User: The target is CcmI, a C-type cytochrome biogenesis protein from an Acidobacteriota bacterium, though this sequence may be only one domain of it. The starting binder is a nanobody, and both chains are numbered sequentially from their first residue. What does the nanobody's site look like?
Target sequence: MTLLVLLYVFYLPGKLRLGPEKTRLSFLQERKETVYENLRDLNFDFRAGKLPEADFKTMERSLEDEAAGILAEIASLERFEEQRS
Starting nanobody: QVQLVESGGGLVQAGGSLRLSCAASGFPNNNYAVYWYRQAPGKEREWVAAISPRDGTTRYADSVKGRFTISRDNAKNTVYLQMNSLKPEDTAVYYCNVEYYPSGYLPTDYWGQGTQVTVSA

This is the structural model for those sequences.
């Protein structure tokens, strides 16, 4: 017990609060929300006349592609976790 | 049930002030942007001011910057447009538009009925 806790603390300092899958999944959920916030802000700036339509479409596609990648990884991790339980 | 009710319009002399209200009821949370648009007779609807969801970032059309101020009171679910130094060219029907994000980034739009603002010379 004590040895495992010390190895966990010293070996994985960036993950002290959560296990690897929980930390990764939690990180991806936070990153997803950040990308969604950026998409909402992008739409806001477009509608508020601060962004030309061509620039909006380019940036929108880039953020949507990033969201799709994040969602795919979340789905993969959730399938892995489902198989373990 | 979602409802948007604009109020505060009226007749005012040039140089005067009005405060418009957009009362937004029936939304489950405050994750919505609010836009004010206006449409003068024979003209296309134009954007005037906007306030972002939650963080309160504000944006203004150049024609009203420095004269109009948008704000929101989340406790009352109401957004305000304070219009100072009004000019006859500000005469229009002013519309409140709510862009609501129930989850994610795909919005649903709601429009109010409009409130008339008339600025006499």
């Amino acid at each position: 017990m004590t040895l495992l806790v010390l190895l966990y603390v010293f070996y994985l300092p960036g993950k002290l609060r959560l296990g690897p899958e929980k930390t990764r999944l939690s990180f991806l959920q936070e990153r997803k929300e950040t990308v969604y916030e950026n998409l909402r802000d992008l739409n806001f700036d477009f509608r508020a006349g601060k962004l030309p339509e061509a620039d909006f479409k380019t940036m929108e596609r880039s953020l949507e592609d990033e969201a799709a990648g994040i969602l795919a990884e979340i789905a993969s991790l959730e399938r892995f976790e489902e198989q373990r339980s | 049930q979602v409802q948007l009710v604009e109020s505060g319009g009226g007749l005012v002399q040039a140089g005067g002030s009005l405060r418009l209200s957009c009362a937004a009821s029936g939304f489950p949370n405050n994750n919505y942007a609010v836009y004010w648009y206006r449409q003068a007779p024979g003209k296309e609807r134009e954007w005037v001011a906007a306030i972002s969801p939650r963080d309160g970032t504000t944006r203004y059309a150049d024609s009203v910057k420095g004269r109009f101020t948008i704000s929101r009171d989340n406790a009352k679910n109401t957004v305000y447009l304070q219009m100072n130094s009004l000019k006859p060219e500000d005469t229009a029907v002013y519309y409140c538009n709510v862009e609501y994000y129930p989850s994610g980034y795909l919005p649903t739009d709601y429009w109010g009925q409009g409130t008339q603002v008339t600025v006499s010379a």

Advisor: The site is almost entirely helical, running along the target from Glu33 to Ala48, with Lys50 in a loop and Glu64 on another helical stretch. It mixes an exposed aromatic, Phe44, with basic Arg40 and Arg47 and acidic Glu33, Glu37 and Asp41. In the starting model, the binder's Ala33, Tyr35, Ala50, Ser52 and Arg59 gather around Phe44. Its CDR3 reaches Arg40, Asn43 and Arg47, while Tyr105 lies against Tyr36, Leu39 and Glu64. Every structure and every binding outcome discussed here is computed by a prediction model, not measured in a laboratory.

User: First step: would swapping the starting nanobody for the N97Y variant improve our hit against the target?

Advisor: No, it's predicted to be a lateral change, so the start remains the best design so far. Asn97, in CDR3, hydrogen-bonds to the target's Arg47. Tyr97 has only a marginal contact there, and the binder's Tyr37 and Asp109 also lose their polar links to Arg47. The salt bridge from the binder's Glu99 to Arg47 is not among the losses, which may be why the prediction holds steady.

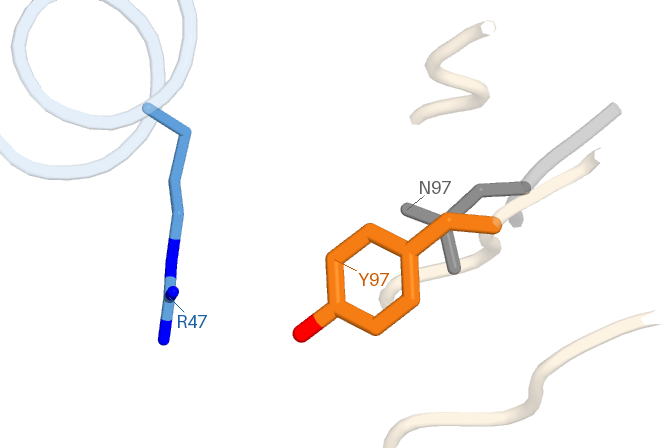
Close-up of N97Y beside the target's Arg47, with the old side chain in gray, the new one in orange and the target residue in blue. Throughout, dashed lines are the polar contacts of just the one model drawn; a bond that most other predictions lack is treated as absent in the text.

User: Next, three mutations together: Y35I in CDR1, R59K in CDR2 and G104V in CDR3. Do they turn this into a better or a worse binder?

Advisor: A worse binder, by prediction, so the start stays in place. Before the change, Tyr35 packs against the target's Phe44 and Arg47. Arg59 covers Phe44, Ala48 and Lys50 and pairs with Asp45, and Gly104 offers a backbone hydrogen bond to Arg40. The model finds no reliable placement for the variant, so its new contacts can't be read. Y35I does remove an aromatic ring from beside Phe44, which may contribute, but the three mutations can't be separated.

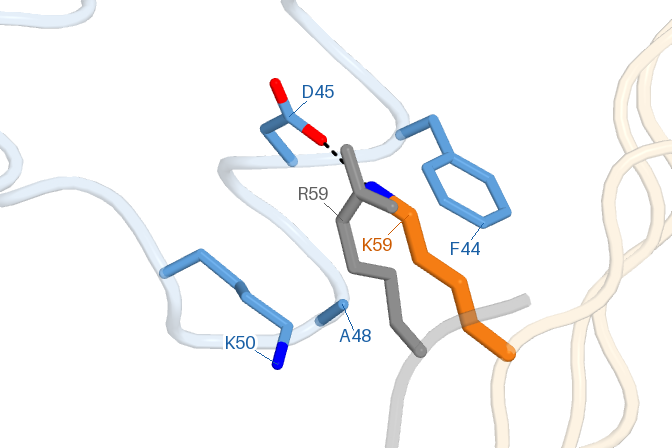
Close-up of R59K, with the target's Phe44, Asp45, Ala48 and Lys50.

User: For binding to the target, is the Y101D variant an upgrade or a downgrade?

Advisor: A predicted downgrade, and it isn't kept. Tyr101, in CDR3, packs against the target's Arg40 and hydrogen-bonds to Asn43. With Asp101 the model no longer settles on a dependable pose. Aspartate's negative charge might be expected to suit Arg40, but it has no aromatic ring to lay against that residue, and this is the likelier reason for the loss.

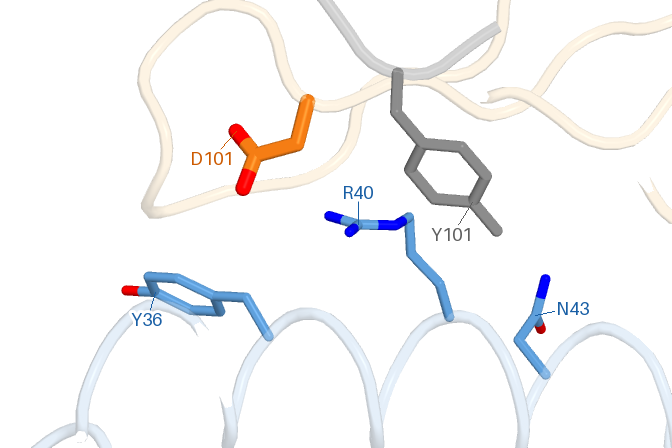
Close-up of Y101D, with the target's Tyr36, Arg40 and Asn43.

User: Back at CDR1, would swapping the best design so far for the Y35W variant improve our hit?

Advisor: Yes, a predicted improvement, and Y35W is carried forward. Tyr35 already packs against Phe44 and Arg47. Trp35 keeps both contacts and adds Ala48, while the binder's Asn31 now reaches Arg40. The larger aromatic surface probably suits this greasy patch around Phe44 better.

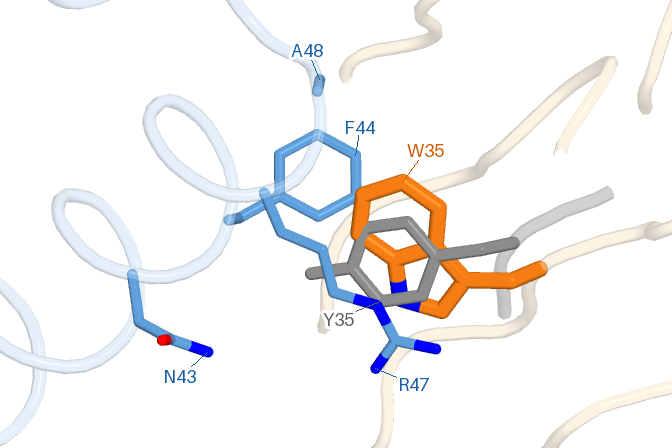
Close-up of Y35W, with the target's Asn43, Phe44, Arg47 and Ala48.

User: Now Y101L and Y105F, both in CDR3 and made on the Trp35 design. A better or a worse binder?

Advisor: A much worse binder, according to the prediction, so the Trp35 design stands. Leu101 still packs against Arg40 but loses tyrosine's hydrogen bond to Asn43. Phe105 keeps Leu39 and Glu64, gives up Tyr36 and picks up Ala67. The backbone hydrogen bond from Gly104 to Arg40 also disappears. Fewer polar links to the helix may explain the drop, though the pair doesn't show which mutation matters more.

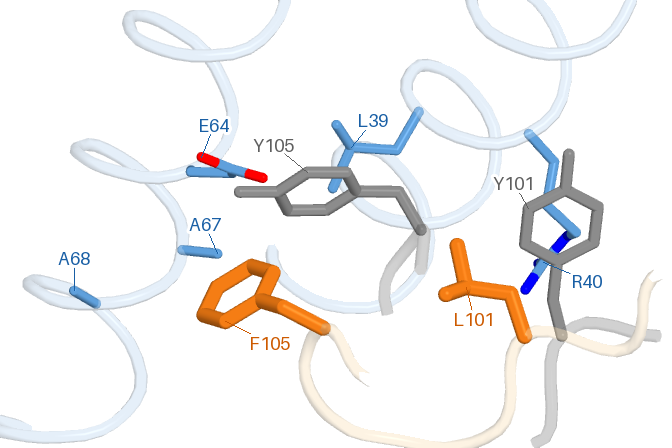
Close-up of Y105F and Y101L, the old binder laid onto the new pose, with the target's Leu39, Arg40, Glu64, Ala67 and Ala68.

User: Is the T57N variant an upgrade or a downgrade?

Advisor: Neither; the model expects a sideways move, and the mutation is not adopted. Thr57, in CDR2, makes only glancing contact with the target's Phe44, and Asn57 does the same. Swapping one small polar side chain for another at the edge of the interface changes little.

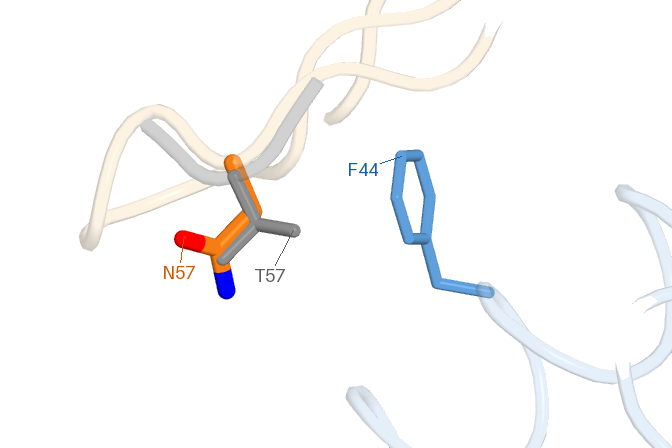
Close-up of T57N beside the target's Phe44.

User: Also in CDR2, would the R54G variant improve on the best design so far?

Advisor: No, a lateral change is predicted, and Arg54 stays. Arg54 forms a salt bridge with the target's Glu37, and Gly54, having no side chain, makes no steady contact. Losing an ion pair at so little predicted cost suggests that this one contributes modestly, perhaps because it is exposed to water.

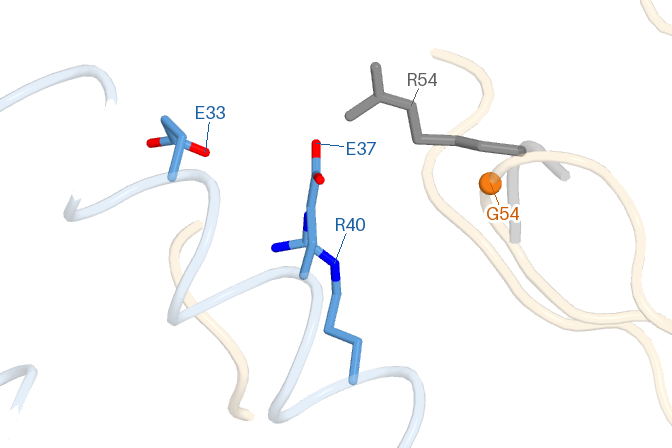
Close-up of R54G, with the target's Glu33, Glu37 and Arg40.

User: Could I trouble you to assess the pair P28T, in CDR1, and T108I, in CDR3?

Advisor: Together they are predicted to make a better binder, and both are carried forward with Trp35. Neither position touches the target steadily, before or after. Elsewhere, the binder's Trp47 loses its packing on Ala48, Glu99 loses its packing on Arg47, and Arg59 now sits near the like-charged Lys50. None of that accounts for a gain, so the contacts leave this result unexplained, and credit can't be divided between the two.

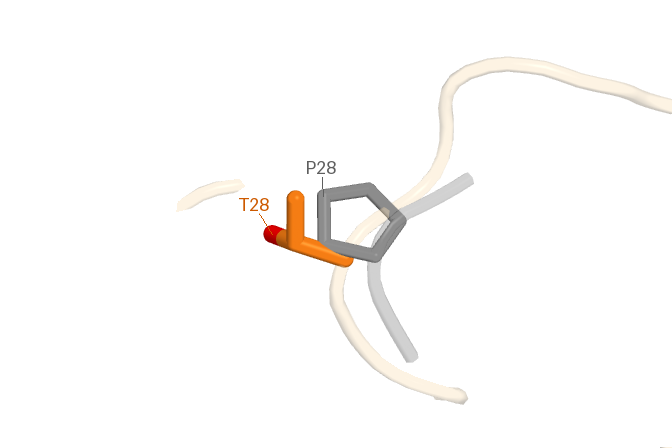
Close-up of P28T, where no target residue is close enough to be drawn.

User: On that new design, is the CDR2 triple R54G, T57N and R59L an upgrade or a downgrade?

Advisor: Neither; it's predicted to be a sideways move, so the triple is set aside. Gly54 gives up the salt bridge with Glu37, and Asn57 still only grazes Phe44. Arg59 packs on Phe44, Ala48 and Lys50 and pairs with Asp45; Leu59 keeps Phe44 and Lys50 alone. In return, Glu99 packs on Arg47 again and Tyr105 hydrogen-bonds to Glu64. These gains and losses may roughly cancel.

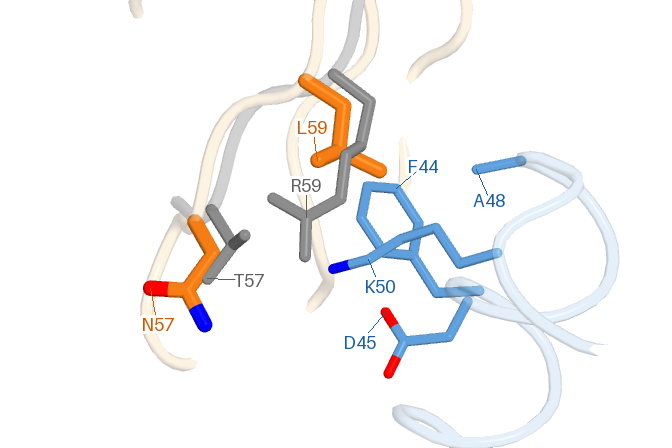
Close-up of R59L and T57N, with the target's Phe44, Asp45, Ala48 and Lys50.

User: Would N31P and A33Y in CDR1, together with Y105F in CDR3, improve our hit?

Advisor: No, the prediction is again a lateral change, and the best design so far is kept. Pro31 packs against Arg40 just as Asn31 does. Ala33 touches only Phe44, whereas Tyr33 also reaches Arg40 and hydrogen-bonds to Asp41. Phe105 retains Tyr36 but loses Leu39 and Glu64. The contacts gained in CDR1 may be offset by those lost in CDR3.

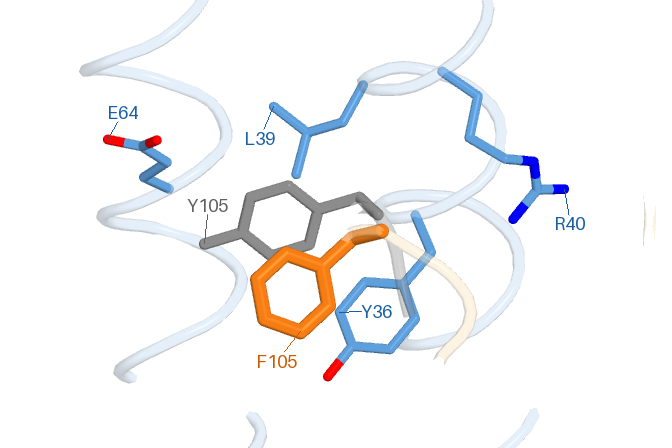
Close-up of Y105F, with the target's Tyr36, Leu39, Arg40 and Glu64.

User: Another CDR2 triple: D55G, T57N and R59L, with Arg54 left alone. Better or worse?

Advisor: A better binder, by prediction, and all three mutations are carried forward. Residue 55 has no steady contact either way, and Asn57 still just brushes Phe44. Leu59 packs on Phe44 and Lys50, giving up Ala48 and the salt bridge with Asp45. Tyr105 gains hydrogen bonds to Asn43, through its backbone, and to Glu64; Glu99 packs on Arg47 but loses its hydrogen bond to Asn43, and Asp109 loses its salt bridge with Arg47. Replacing Arg59 also takes a positive charge away from Lys50, which may help. The earlier triple shared T57N and R59L, so the predicted difference lies in pairing them with D55G rather than R54G.

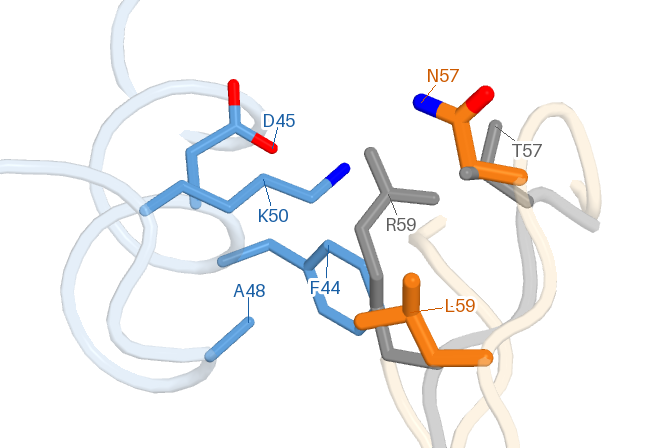
Close-up of R59L and T57N, with the target's Phe44, Asp45, Ala48 and Lys50.

User: With those in place, is the variant carrying N31K in CDR1 and P107A in CDR3 an upgrade or a downgrade?

Advisor: A large downgrade is predicted, and neither mutation is kept. Asn31 packs against Arg40; Lys31 instead places a second positive charge near it, a plausible source of repulsion. Pro107 only skims Asn43, and Ala107 loses even that. New polar contacts from Asn57 and Asp109 don't rescue the prediction. The mutations come as a pair, so the blame can't be assigned firmly.

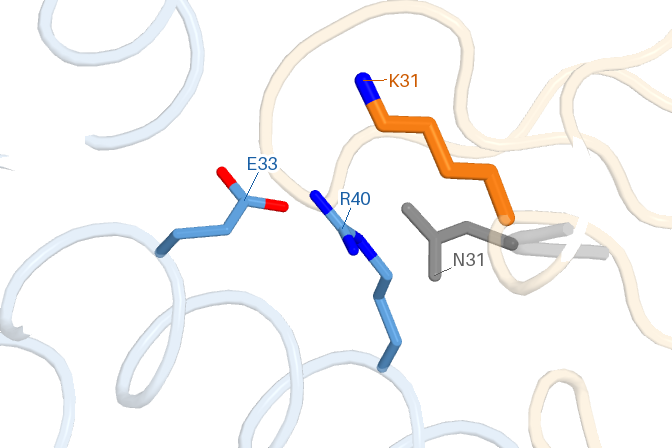
Close-up of N31K, the old binder laid onto the new pose, with the target's Glu33 and Arg40.

User: Would swapping the best design so far for the Y101N variant improve our hit?

Advisor: No, a severe setback is predicted, so Tyr101 stays. It still packs on Arg40 and hydrogen-bonds to Asn43, and with Asn101 the model can't place the binder reliably. Like aspartate before it, asparagine is polar but has no aromatic ring, which again looks like the likely weakness.

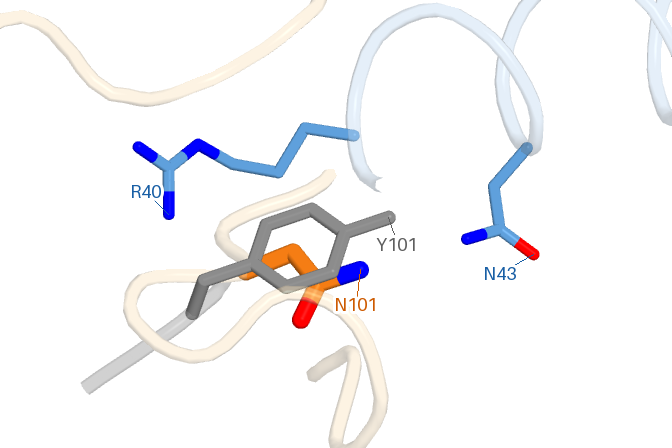
Close-up of Y101N, with the target's Arg40 and Asn43.

User: Could I trouble you to assess A50F and S52I, both in CDR2?

Advisor: A far worse binder, the model predicts, and the pair is dropped. Ala50 and Ser52 are small residues that both pack on Phe44. With Phe50 and Ile52 no trustworthy pose emerges. Both replacements are oily, as Phe44 is, so crowding is a likelier explanation than mismatched polarity, though the two can't be told apart.

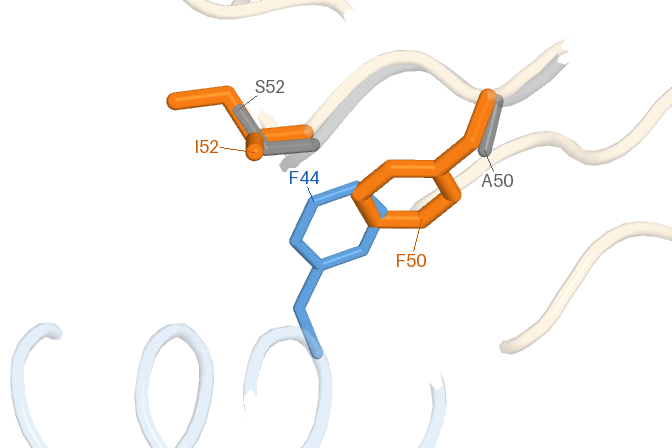
Close-up of A50F and S52I, the variant laid onto the earlier design's pose, with the target's Phe44.

User: For binding to the target, how does the triple R54G, Y101Q and G104Y look: upgrade or downgrade?

Advisor: A steep downgrade, by prediction, so nothing changes in the best design so far. At stake are Arg54's salt bridge with Glu37, Tyr101's contacts with Arg40 and Asn43, and Gly104's backbone hydrogen bond to Arg40. The variant has no dependable pose. Gln101 is a third polar replacement without a ring, which may matter here, but the triple alone can't prove it.

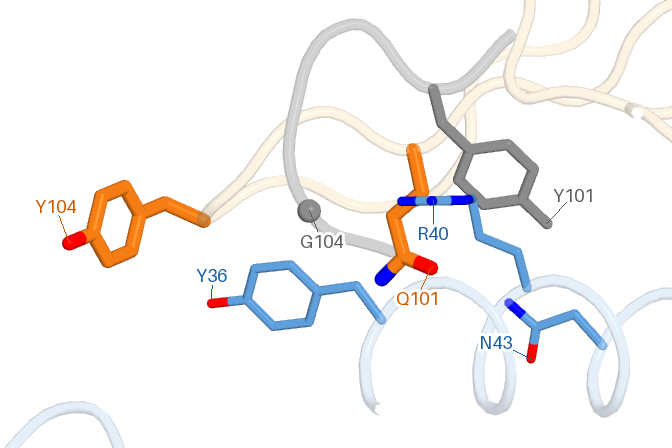
Close-up of G104Y and Y101Q, the variant laid onto the earlier design's pose, with the target's Tyr36, Arg40 and Asn43.

User: And G104Y by itself, would that improve our hit?

Advisor: No, a setback is predicted, and Gly104 remains. Tyr104 keeps the backbone hydrogen bond to Arg40 and even adds packing on Tyr36, so the listed contacts don't explain the loss. A bulky side chain may simply fit poorly where glycine has none.

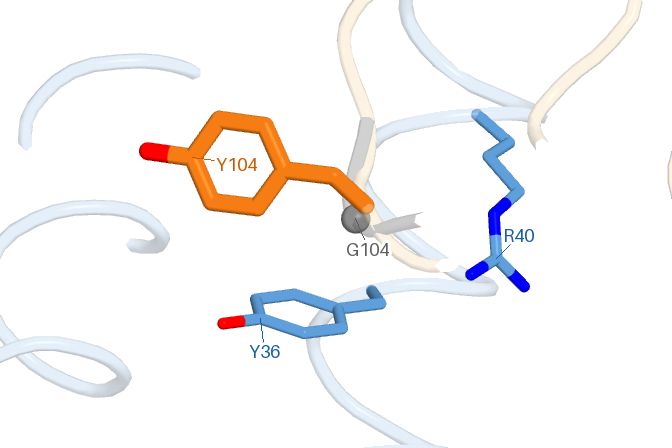
Close-up of G104Y, with the target's Tyr36 and Arg40.

User: What about A50K in CDR2 with Y105N in CDR3: a better or a worse binder?

Advisor: A far worse binder, by prediction, and neither is adopted. Ala50 packs on Phe44, while Tyr105 covers Tyr36, Leu39 and Glu64 and hydrogen-bonds to Asn43 and Glu64. The variant yields no reliable pose. It puts a charge where a small nonpolar residue meets Phe44 and removes a ring from CDR3; either could be responsible.

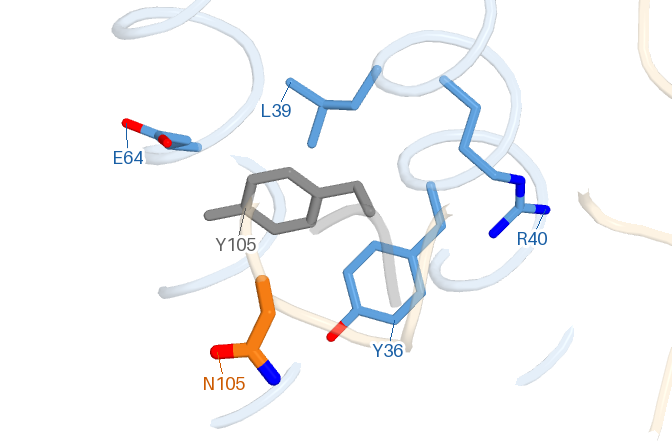
Close-up of Y105N, the variant laid onto the earlier design's pose, with the target's Tyr36, Leu39, Arg40 and Glu64.

User: Which design is the overall best, then?

Advisor: It's the one carrying P28T, Y35W, D55G, T57N, R59L and T108I. It is predicted to be far better than the start, with moderate confidence in its modelled interface.
Final design: QVQLVESGGGLVQAGGSLRLSCAASGFTNNNYAVWWYRQAPGKEREWVAAISPRGGNTLYADSVKGRFTISRDNAKNTVYLQMNSLKPEDTAVYYCNVEYYPSGYLPIDYWGQGTQVTVSA

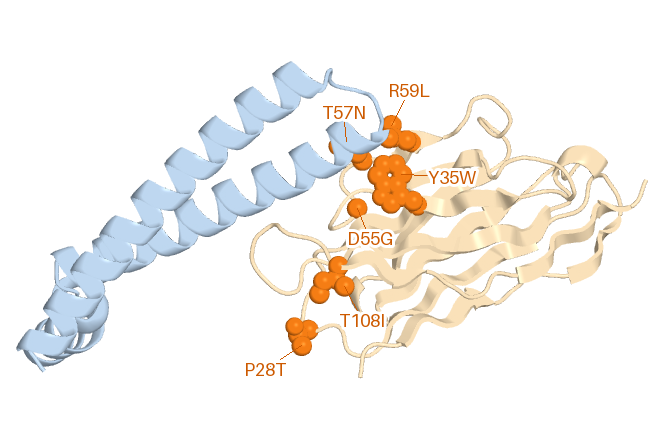
The whole final complex, with the target in pale blue, the binder in pale orange and the side chains that differ from the start as orange spheres.

User: So what does this target want from a binder?

Advisor: The predictions favor a broad aromatic at position 35, where tryptophan covers the target's Phe44, Arg47 and Ala48. They also favor small residues around it at 50 and 52, since the bulky or charged versions tried there fare badly, though always in company with another mutation. At 59, leucine appears in the best design, but its own share of the gain is untested.

In CDR3, Tyr101 is the clearest requirement. Aspartate and asparagine each fail there alone, and leucine and glutamine appear only in failing combinations, so the position seems to need both a ring and a polar group to meet Arg40 and Asn43. Gly104 is best left as glycine. Tyr105 is worth keeping for its many contacts, although phenylalanine is tolerated in one combination.

Avoid adding positive charge near Arg40, as N31K probably does. Positions 54 and 97 look more forgiving: each loses a polar contact at little predicted cost. Finally, P28T and T108I are a reminder that a predicted gain can come from residues that never touch the target, for reasons the contacts don't reveal.